The target is a peptidase A2 domain-containing protein from Candidatus Andersenbacteria, possibly one domain of it, with the sequence: MVKGELEDNRPYITIPIRWGGRVQDIPALIDTGFDGDVRVSHEEAKYLNLITEHVQVLEFADGSAKDVPGSIGYSEFNGVVNLVNITILDGGATIGMGFLKKFNAILTINLKQKSVTIS

The starting design is an 87-residue minibinder with the sequence: SVLELPINLMLQFLAIFLGLPSAESIASKKIVSMLSKFFKNGAKDEEVDELLEEVEKEGKIKKISKKKRKTIKKKLDTMIIDFKIDQ

Computed backbone of the complex, before any changes:
């Protein structure tokens, strides 16, 4: 079980992203509206030496679509290590439904107790 | 099913990078054996080409481009180094 935090009623957890001998612990918004695994900024991708020649299409809530760079890295969650597909787009680090599915996670947000847990 | 973590992660990489449904879709005994050998001994370019021919057959996908093959080798080398450092 991993404990997150609420900031302005938005759920966050810190996840490690590792590639090529570098690791960064990234505080990420948990966004159930994001279908992918992980989104990081261009700055974070540069630090981790992520290859940015992978292109993928990202659909936004307004129905528009944009080609964005993608990469891979691995993350560890609850003692389990998996590869994650990384979308490179500025605007704050994010994990999505793909991440939760990949780690077989149960997300619990309790606004009454101001708690976020993932198990 | 019960694969060593480095082999499972390399299969996951191939599945993601090549757009395959799952790591299990290409987890034949031959492919697993080749990846196990790569983890122990590293991989030469010719051996990566042999692996990718088996992946093409098992995954029922078209021939992987020369550019993608070069990227796959580089990423596999990185993964193998990362796993050995963490061991």
């Amino acid at each position: 079980m991993v404990k997150g935090e609420l900031e302005d009623n938005r759920p966050y957890i810190t996840i490690p992203i590792r590639w090529g001998g570098r690791v960064q612990d990234i505080p990420a918004l948990i966004d159930t509206g994001f279908d992918g695994d992980v989104r990081v900024s261009h700055e974070e991708a540069k630090y981790l030496n992520l290859i940015t020649e992978h292109v993928q299409v990202l659909e936004f809530a307004d129905g528009s679509a944009k080609d964005v760079p993608g990469s891979i890295g691995y993350s560890e969650f609850n003692g389990v290590v998996n590869l994650v597909n990384i979308t490179i787009l500025d605007g704050g680090a994010t994990i999505g439904m793909g991440f939760l599915k990949k780690f077989n996670a149960i997300l619990t947000i309790n606004l009454k107790q101001k708690s976020v847990t993932i198990s | 099913s019960v694969l060593e973590l480095p082999i499972n992660l390399m299969l996951q990489f191939l599945a993601i990078f090549l757009g395959l449904p799952s790591a299990e879709s290409i987890a034949s005994k031959k492919i697993v054996s080749m990846l196990s050998k790569f983890f122990k001994n590293g991989a030469k370019d010719e051996e990566v080409d042999e692996l990718l021919e088996e992946v093409e057959k098992e995954g029922k996908i078209k021939k992987i481009s020369k550019k993608k093959r070069k990227t796959i080798k580089k990423k596999l080398d990185t993964m193998i180094i990362d796993f050995k450092i963490d061991q």

The site is formed mainly by the target's strands and neighbouring loops, and the binder meets it with helices 1 and 4. From helix 1, Leu9 lies against target Val81 and Asn82, Gln12 hydrogen-bonds to target Asn82 and the backbone of Leu83, and Phe13 touches target Ile72. From helix 4, Lys75, Thr78 and Met79 gather around target Trp19, while Asp82 hydrogen-bonds to the backbone of target Gly20 and Gly21.

All structures and outcomes here come from computed models assessed at the interface, not from measurements. Each round makes one edit to the running best, which at first is the starting design.

## Round 1: position 9

Scoring tyrosine in place of Leu9 suggests poorer binding to the target. Leucine rests against target Val81 and Asn82, whereas the tyrosine variant cannot be placed reliably. A long, rigid ring may be hard to accommodate against this strand. Leu9 stays.

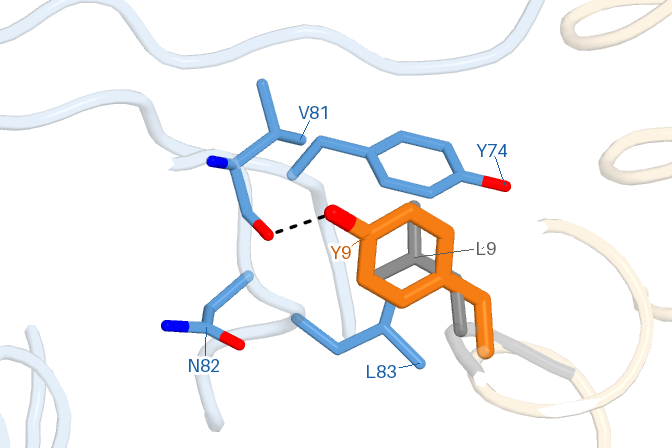
Tyrosine in place of Leu9 near target Tyr74, Val81, Asn82 and Leu83, with the old side chain gray, the new one orange and target residues blue. Only one of the repeated predictions is pictured each time, with dashes for its possible hydrogen bonds; the text goes by what most predictions agree on, which may be fewer bonds.

## Round 2: position 12

Phenylalanine in place of Gln12 is predicted to make the binder hold the target less well. Glutamine's amide hydrogen-bonds to target Asn82 and the Leu83 backbone, which a phenyl ring cannot do. The variant has no dependable bound model, so the loss of those bonds is only a likely cause. Gln12 is retained.

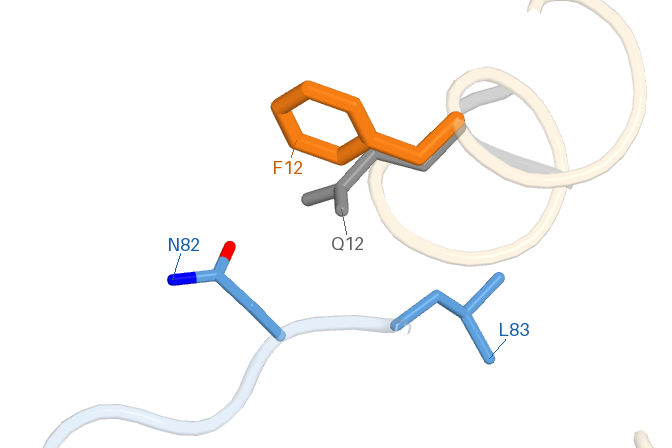
Phenylalanine in place of Gln12, overlaid on the earlier design's pose beside target Asn82 and Leu83.

## Round 3: position 9

With phenylalanine in place of Leu9, predicted binding is down against the running best. Leucine's fit against target Val81 and Asn82 again gives way to an uncertain placement. Phenylalanine lacks tyrosine's hydroxyl, so the ring itself seems to be the difficulty. The starting design remains the running best.

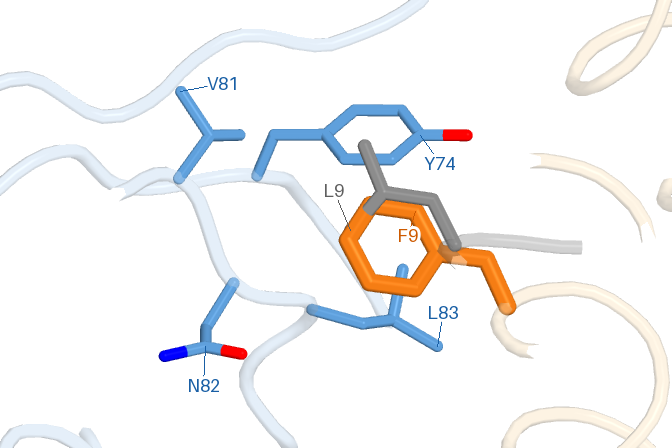
Phenylalanine in place of Leu9, with target Tyr74, Val81, Asn82 and Leu83.

## Round 4: position 6

Modelling tyrosine in place of Pro6 suggests much better binding to the target. Proline, early in helix 1, makes no consistent contact, but tyrosine reaches target Tyr74 and lies against it. Binder Asp82 also gains a hydrogen bond to Tyr74. The gain plausibly comes from bringing aromatic surfaces together and engaging Tyr74 from both helices. Tyr6 is carried forward.

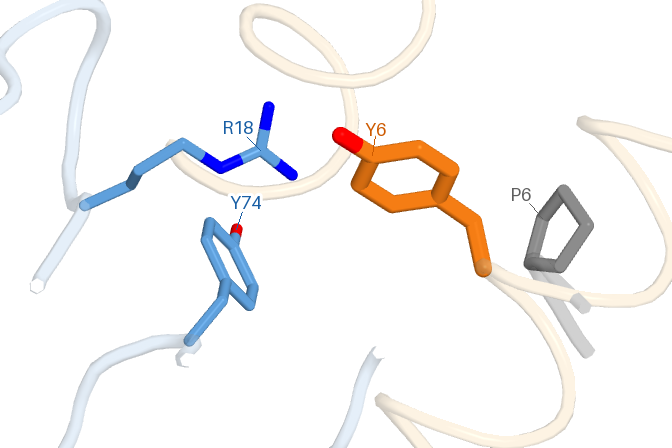
Tyrosine in place of Pro6, with target Arg18 and Tyr74.

## Round 5: position 75

Arginine in place of Lys75 is expected to make the binder hold the target far less well. In the running best, this helix 4 lysine lies along target Trp19, Glu53 and Ile72 and forms a salt bridge with Glu53. Arginine touches Trp19 and Ile51 and hydrogen-bonds to the backbone of Ile51 and Ile72, but loses the bridge and the packing against Ile72.

The new bonds apparently do not repay the cost of holding a charged group among nonpolar side chains without its acidic partner. Lys75 stays.

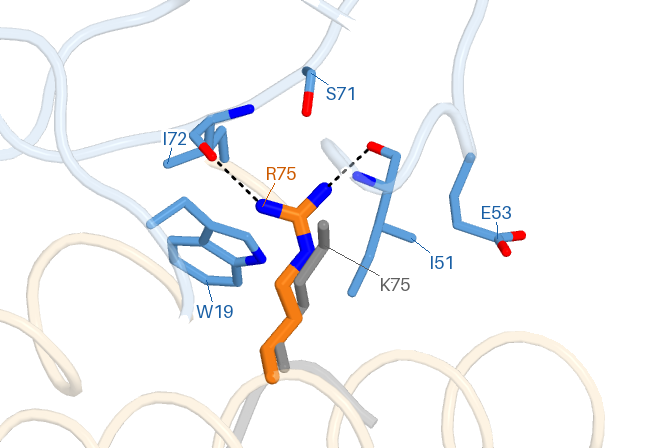
Arginine in place of Lys75, among target Trp19, Ile51, Glu53, Ser71 and Ile72.

## Round 6: position 12

With tryptophan in place of Gln12, predicted binding falls far below the running best. Glutamine's hydrogen bonds to target Asn82 and the Leu83 backbone have no visible replacement, since no credible complex emerges. Tryptophan can donate a hydrogen bond, but its bulky ring is probably a poor substitute for a slender amide. The edit is dropped.

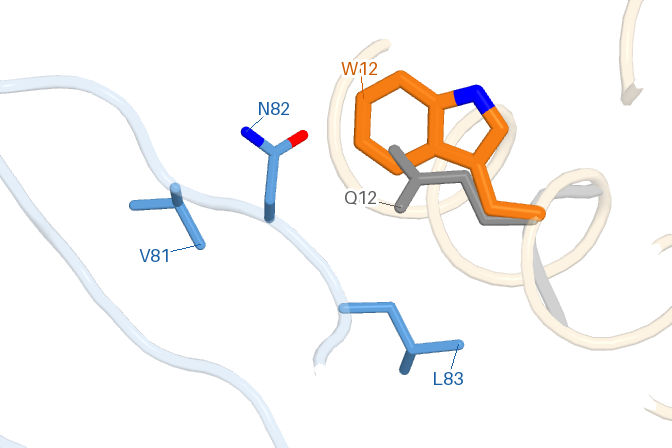
Tryptophan in place of Gln12, overlaid on the earlier design's pose beside target Val81, Asn82 and Leu83.

## Round 7: position 9

Scoring alanine in place of Leu9 suggests much poorer binding to the target. Leucine now sits among target Tyr74, Asn82 and Leu83. With alanine, the binder shifts and position 9 meets target Trp19 instead. Binder Leu5 finds Tyr74 and Gln12 finds Ile72, but Tyr6 leaves Tyr74 and Gln12 loses its hydrogen bonds.

Leucine thus appears to set the position of helix 1, which a methyl group is too small to do. Leu9 stays.

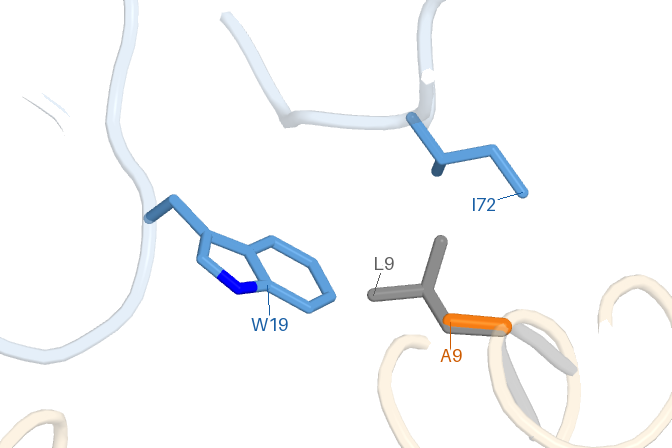
Alanine in place of Leu9, with the old binder overlaid on the new pose near target Trp19 and Ile72.

## Round 8: position 13

Isoleucine in place of Phe13 is predicted to weaken the binder's hold greatly. Phenylalanine rests on target Ile72, while isoleucine touches Trp19 and Leu83 as well. Elsewhere on helix 1, however, Tyr6 loses target Tyr74, and Leu9 and Gln12 lose their contacts with target Asn82.

The branched side chain may seat the helix differently. A residue can gain neighbours while the interface as a whole suffers. Phe13 is kept.

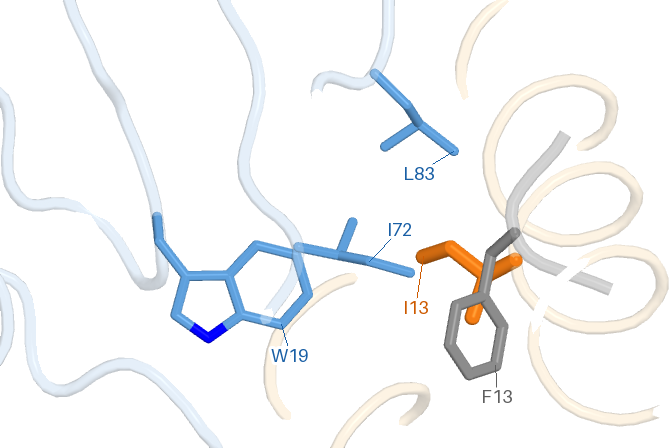
Isoleucine in place of Phe13, with target Trp19, Ile72 and Leu83.

## Round 9: position 16

With lysine in place of Ile16, computed binding is sharply down against the running best. Isoleucine, further along helix 1, only grazes target Leu83 and Lys102, and the lysine variant finds no convincing placement. A positive charge may be unwelcome between a nonpolar side chain and another lysine. The edit is set aside.

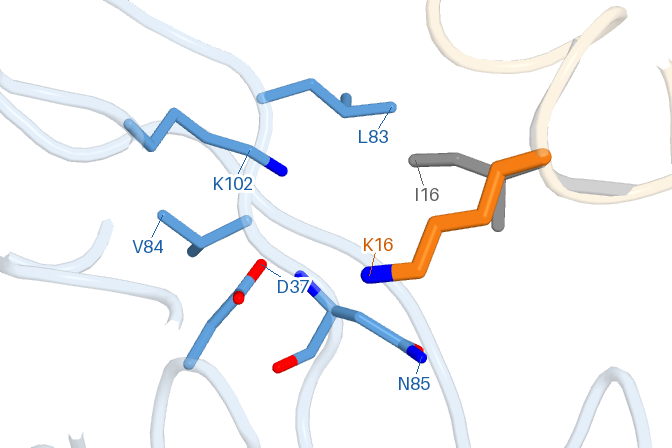
Lysine in place of Ile16, overlaid on the earlier design's pose near target Asp37, Leu83, Val84, Asn85 and Lys102.

## Round 10: position 6

Modelling isoleucine in place of Tyr6 suggests poorer binding to the target. Like the original proline, isoleucine makes no lasting contact, so position 6 no longer meets target Tyr74. Binder Phe83 moves against Tyr74, while Lys75 loses target Ile72. Nonpolar character alone seems insufficient here, and the reach or flat face of the ring probably matters. Tyr6 stays.

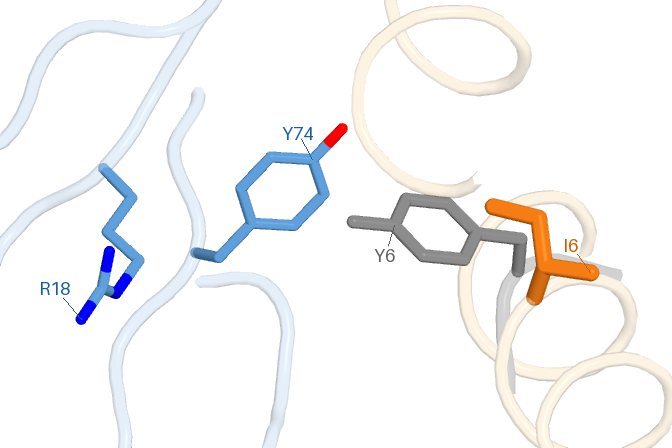
Isoleucine in place of Tyr6, with target Arg18 and Tyr74.

## Round 11: position 9

Arginine in place of Leu9 is expected to make the binder attach far more weakly. Leucine nestles among target Tyr74, Asn82 and Leu83, whereas the arginine variant yields no trustworthy arrangement. A long, charged side chain is presumably ill suited to this close, uncharged setting. Leu9 is retained.

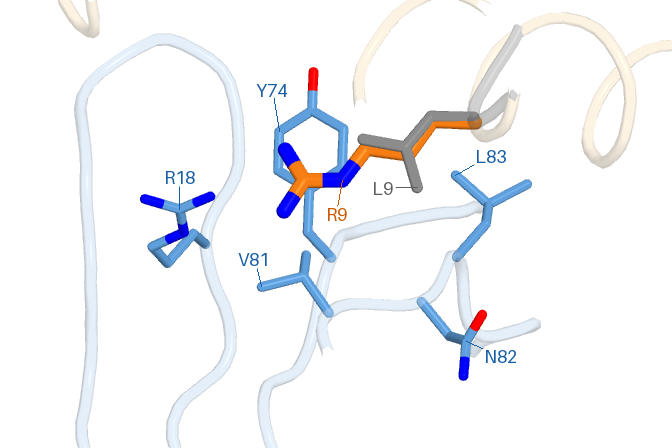
Arginine in place of Leu9, overlaid on the earlier design's pose near target Arg18, Tyr74, Val81, Asn82 and Leu83.

## Round 12: position 82

With glutamate in place of Asp82, predicted binding drops far below the running best. The helix 4 aspartate hydrogen-bonds to target Tyr74 and to the backbone of Gly20 and Gly21. Glutamate keeps the charge, yet the complex cannot be modelled with confidence. Its extra methylene may carry the carboxylate past the point where these partners converge. Asp82 stays.

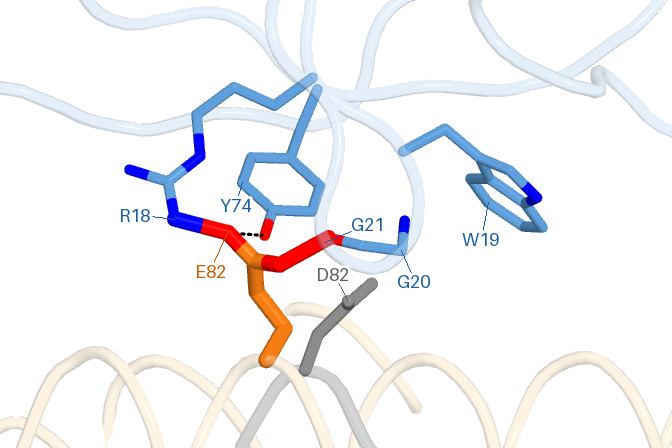
Glutamate in place of Asp82, with target Arg18, Trp19, Gly20, Gly21 and Tyr74.

## Round 13: position 75

Scoring tyrosine in place of Lys75 suggests much better binding to the target. Lysine's salt bridge to target Glu53 disappears. The ring instead fits against target Trp19, Ile51 and Ile72, and the tyrosine hydrogen-bonds to Ser71 and the backbone of Ile51 and Ile72. Binder Thr71 gains a hydrogen bond to Glu53 and Met79 meets target Leu83, while Leu5 leaves target Val81.

Arginine also gives up the bridge and reaches the same backbone, so neither feature alone decides the outcome. The likely advantage of tyrosine is that it supplies these bonds from an uncharged ring that also fills the nonpolar space. Tyr75 joins Tyr6 in the running best.

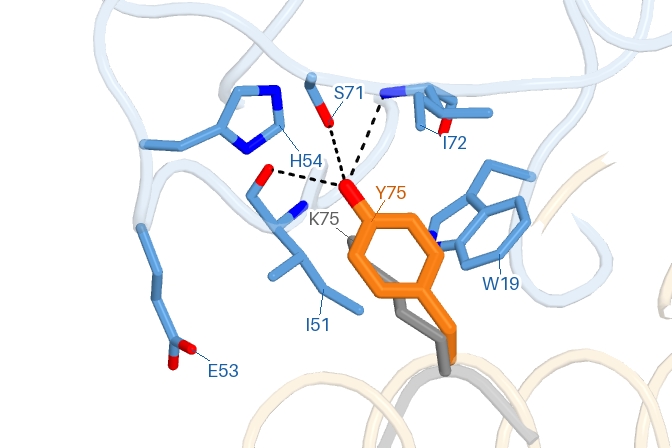
Tyrosine in place of Lys75, among target Trp19, Ile51, Glu53, His54, Ser71 and Ile72.

## Round 14: position 71

Isoleucine in place of Thr71 is predicted to leave the binder's hold about the same. This helix 4 position trades a hydrogen bond to target Glu53 for packing against Glu53 and His54. Binder Phe17 also touches His54, and Tyr75 hydrogen-bonds to it. The gains and the loss seem to balance, so Thr71 stays.

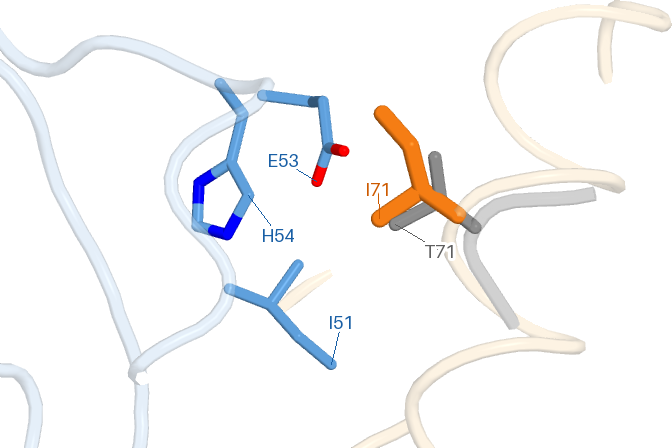
Isoleucine in place of binder Thr71, with target Ile51, Glu53 and His54.

## Round 15: position 78

With valine in place of Thr78, computed binding is essentially level with the running best. These similarly shaped residues both lean on target Trp19, suggesting that threonine's hydroxyl contributes little. Binder Phe17 gains contact with target His54, while Met79 loses target Leu83. Thr78 is kept.

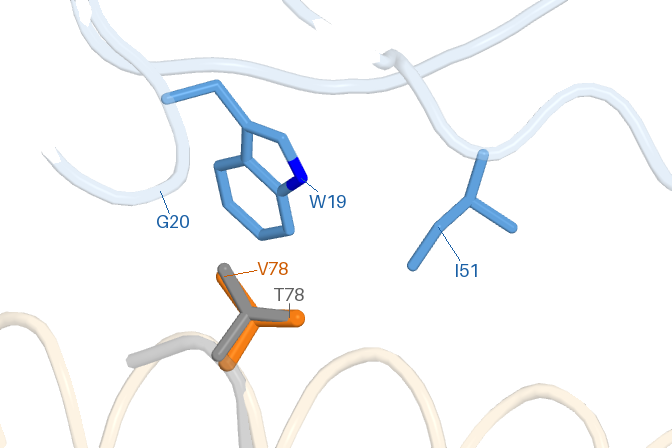
Valine in place of Thr78, with target Trp19, Gly20 and Ile51.

## Round 16: position 9

Modelling valine in place of Leu9 suggests poorer binding to the target. Leucine now spans target Tyr74, Val81, Asn82 and Leu83, but the shorter valine reaches only Tyr74 and Leu83. Although binder Leu5 picks up Val81, Gln12 loses its bond to Asn82, and Tyr75 loses its bonds to target Ser71 and the Ile72 backbone.

With both smaller and larger residues faring worse, this position appears closely matched to leucine, which stays.

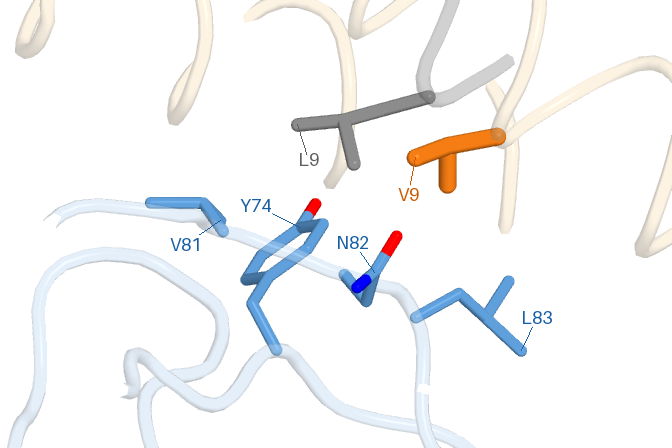
Valine in place of Leu9, with target Tyr74, Val81, Asn82 and Leu83.

## Round 17: position 82

Glycine in place of Asp82 is expected to loosen the binder's hold greatly. Without a side chain, the position merely brushes target Gly20 and Gly21, and aspartate's hydrogen bonds vanish. Binder Leu5, Tyr6 and Ile85 make new contacts, but binder Lys74 leaves target Glu53 and Tyr75 loses its bonds to Ser71 and the Ile72 backbone.

The missing carboxylate is a likely cause, though glycine could also make helix 4 less stable. The edit is dropped.

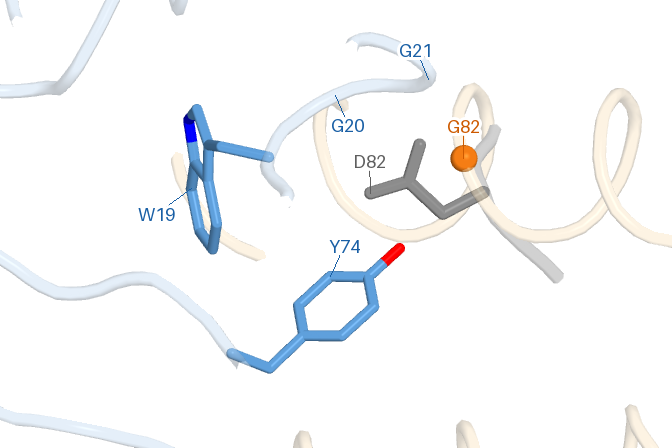
Glycine in place of Asp82, with target Trp19, Gly20, Gly21 and Tyr74.

## Round 18: position 16

With methionine in place of Ile16, predicted binding is up against the running best. Isoleucine only skims target Ile72, Leu83, Asn85 and Lys102, whereas methionine settles against Ile72, Leu83, Val84 and Asn85. The gain comes despite the loss of a salt bridge between binder Asp86 and target Arg18.

A longer, flexible side chain seems to close the gap, and the lysine result suggests that it should be uncharged. Met16 is carried forward.

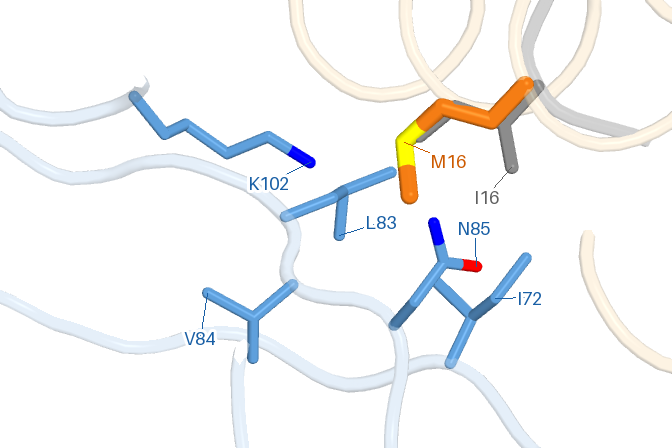
Methionine in place of Ile16, with target Ile72, Leu83, Val84, Asn85 and Lys102.

## Round 19: position 82

Scoring alanine in place of Asp82 suggests much poorer binding to the target. Alanine still touches target Gly20 but has no side-chain group to bond with the loop or Tyr74. Binder Lys74 gains contact with target Ile51, while Tyr6 loses target Tyr74 and Leu9 loses target Val81 and Asn82.

Because alanine suits helices well, glycine's flexibility is unlikely to be the whole explanation in round 17. Together with glutamate, these variants point to a precisely placed carboxylate. Asp82 stays.

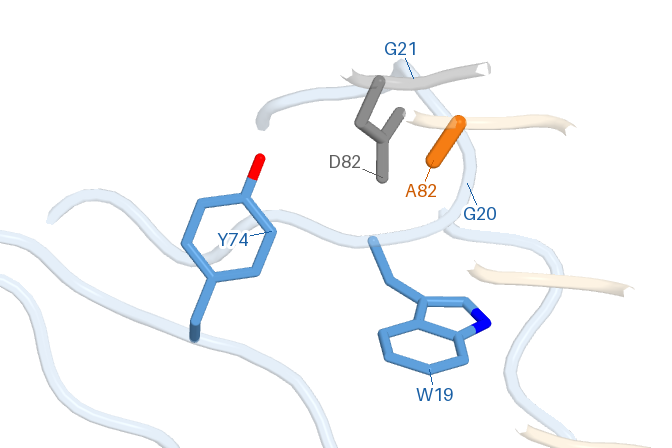
Alanine in place of Asp82, with target Trp19, Gly20, Gly21 and Tyr74.

## The resulting design

The best design overall carries Tyr6, Met16 and Tyr75. It is predicted to bind far better than the starting design, and its interface is modelled with confidence.

Its sequence is: SVLELYINLMLQFLAMFLGLPSAESIASKKIVSMLSKFFKNGAKDEEVDELLEEVEKEGKIKKISKKKRKTIKKYLDTMIIDFKIDQ

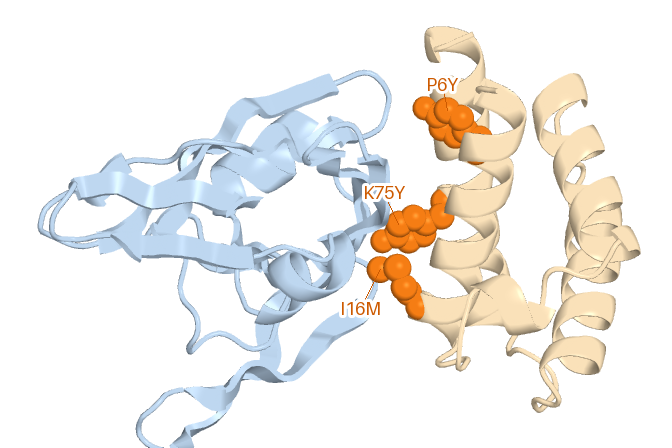
The whole final complex, with the target pale blue, the binder pale orange and the side chains that differ from the start shown as orange spheres.

## What the target wants from a binder

On helix 1, the predictions favor tyrosine at position 6 to meet target Tyr74, and leucine at position 9 to fit between Tyr74 and the strand from Val81 to Leu83. They favor glutamine at position 12 for hydrogen bonds to target Asn82 and the Leu83 backbone, and phenylalanine at position 13 against target Ile72. Position 16 does best with methionine, long and uncharged, lying across target Ile72 and Leu83 to Asn85.

On helix 4, they favor tyrosine at position 75, combining aromatic packing among target Trp19, Ile51 and Ile72 with hydrogen bonds, and aspartate at position 82, linking the target's glycine loop to Tyr74. Binder Thr78 and Met79 complete the cover over Trp19. Positions 71 and 78 appear more forgiving, accepting isoleucine and valine respectively with little predicted change.

The models argue against rings at binder positions 9 and 12, smaller side chains at 9, isoleucine at 6 or 13, positive charge at 9 or 16, arginine at 75, and lengthening or trimming Asp82. Overall, they favor uncharged side chains that fill open space while leaving the fit of Leu9 and the hydrogen bonds of Gln12 and Asp82 undisturbed.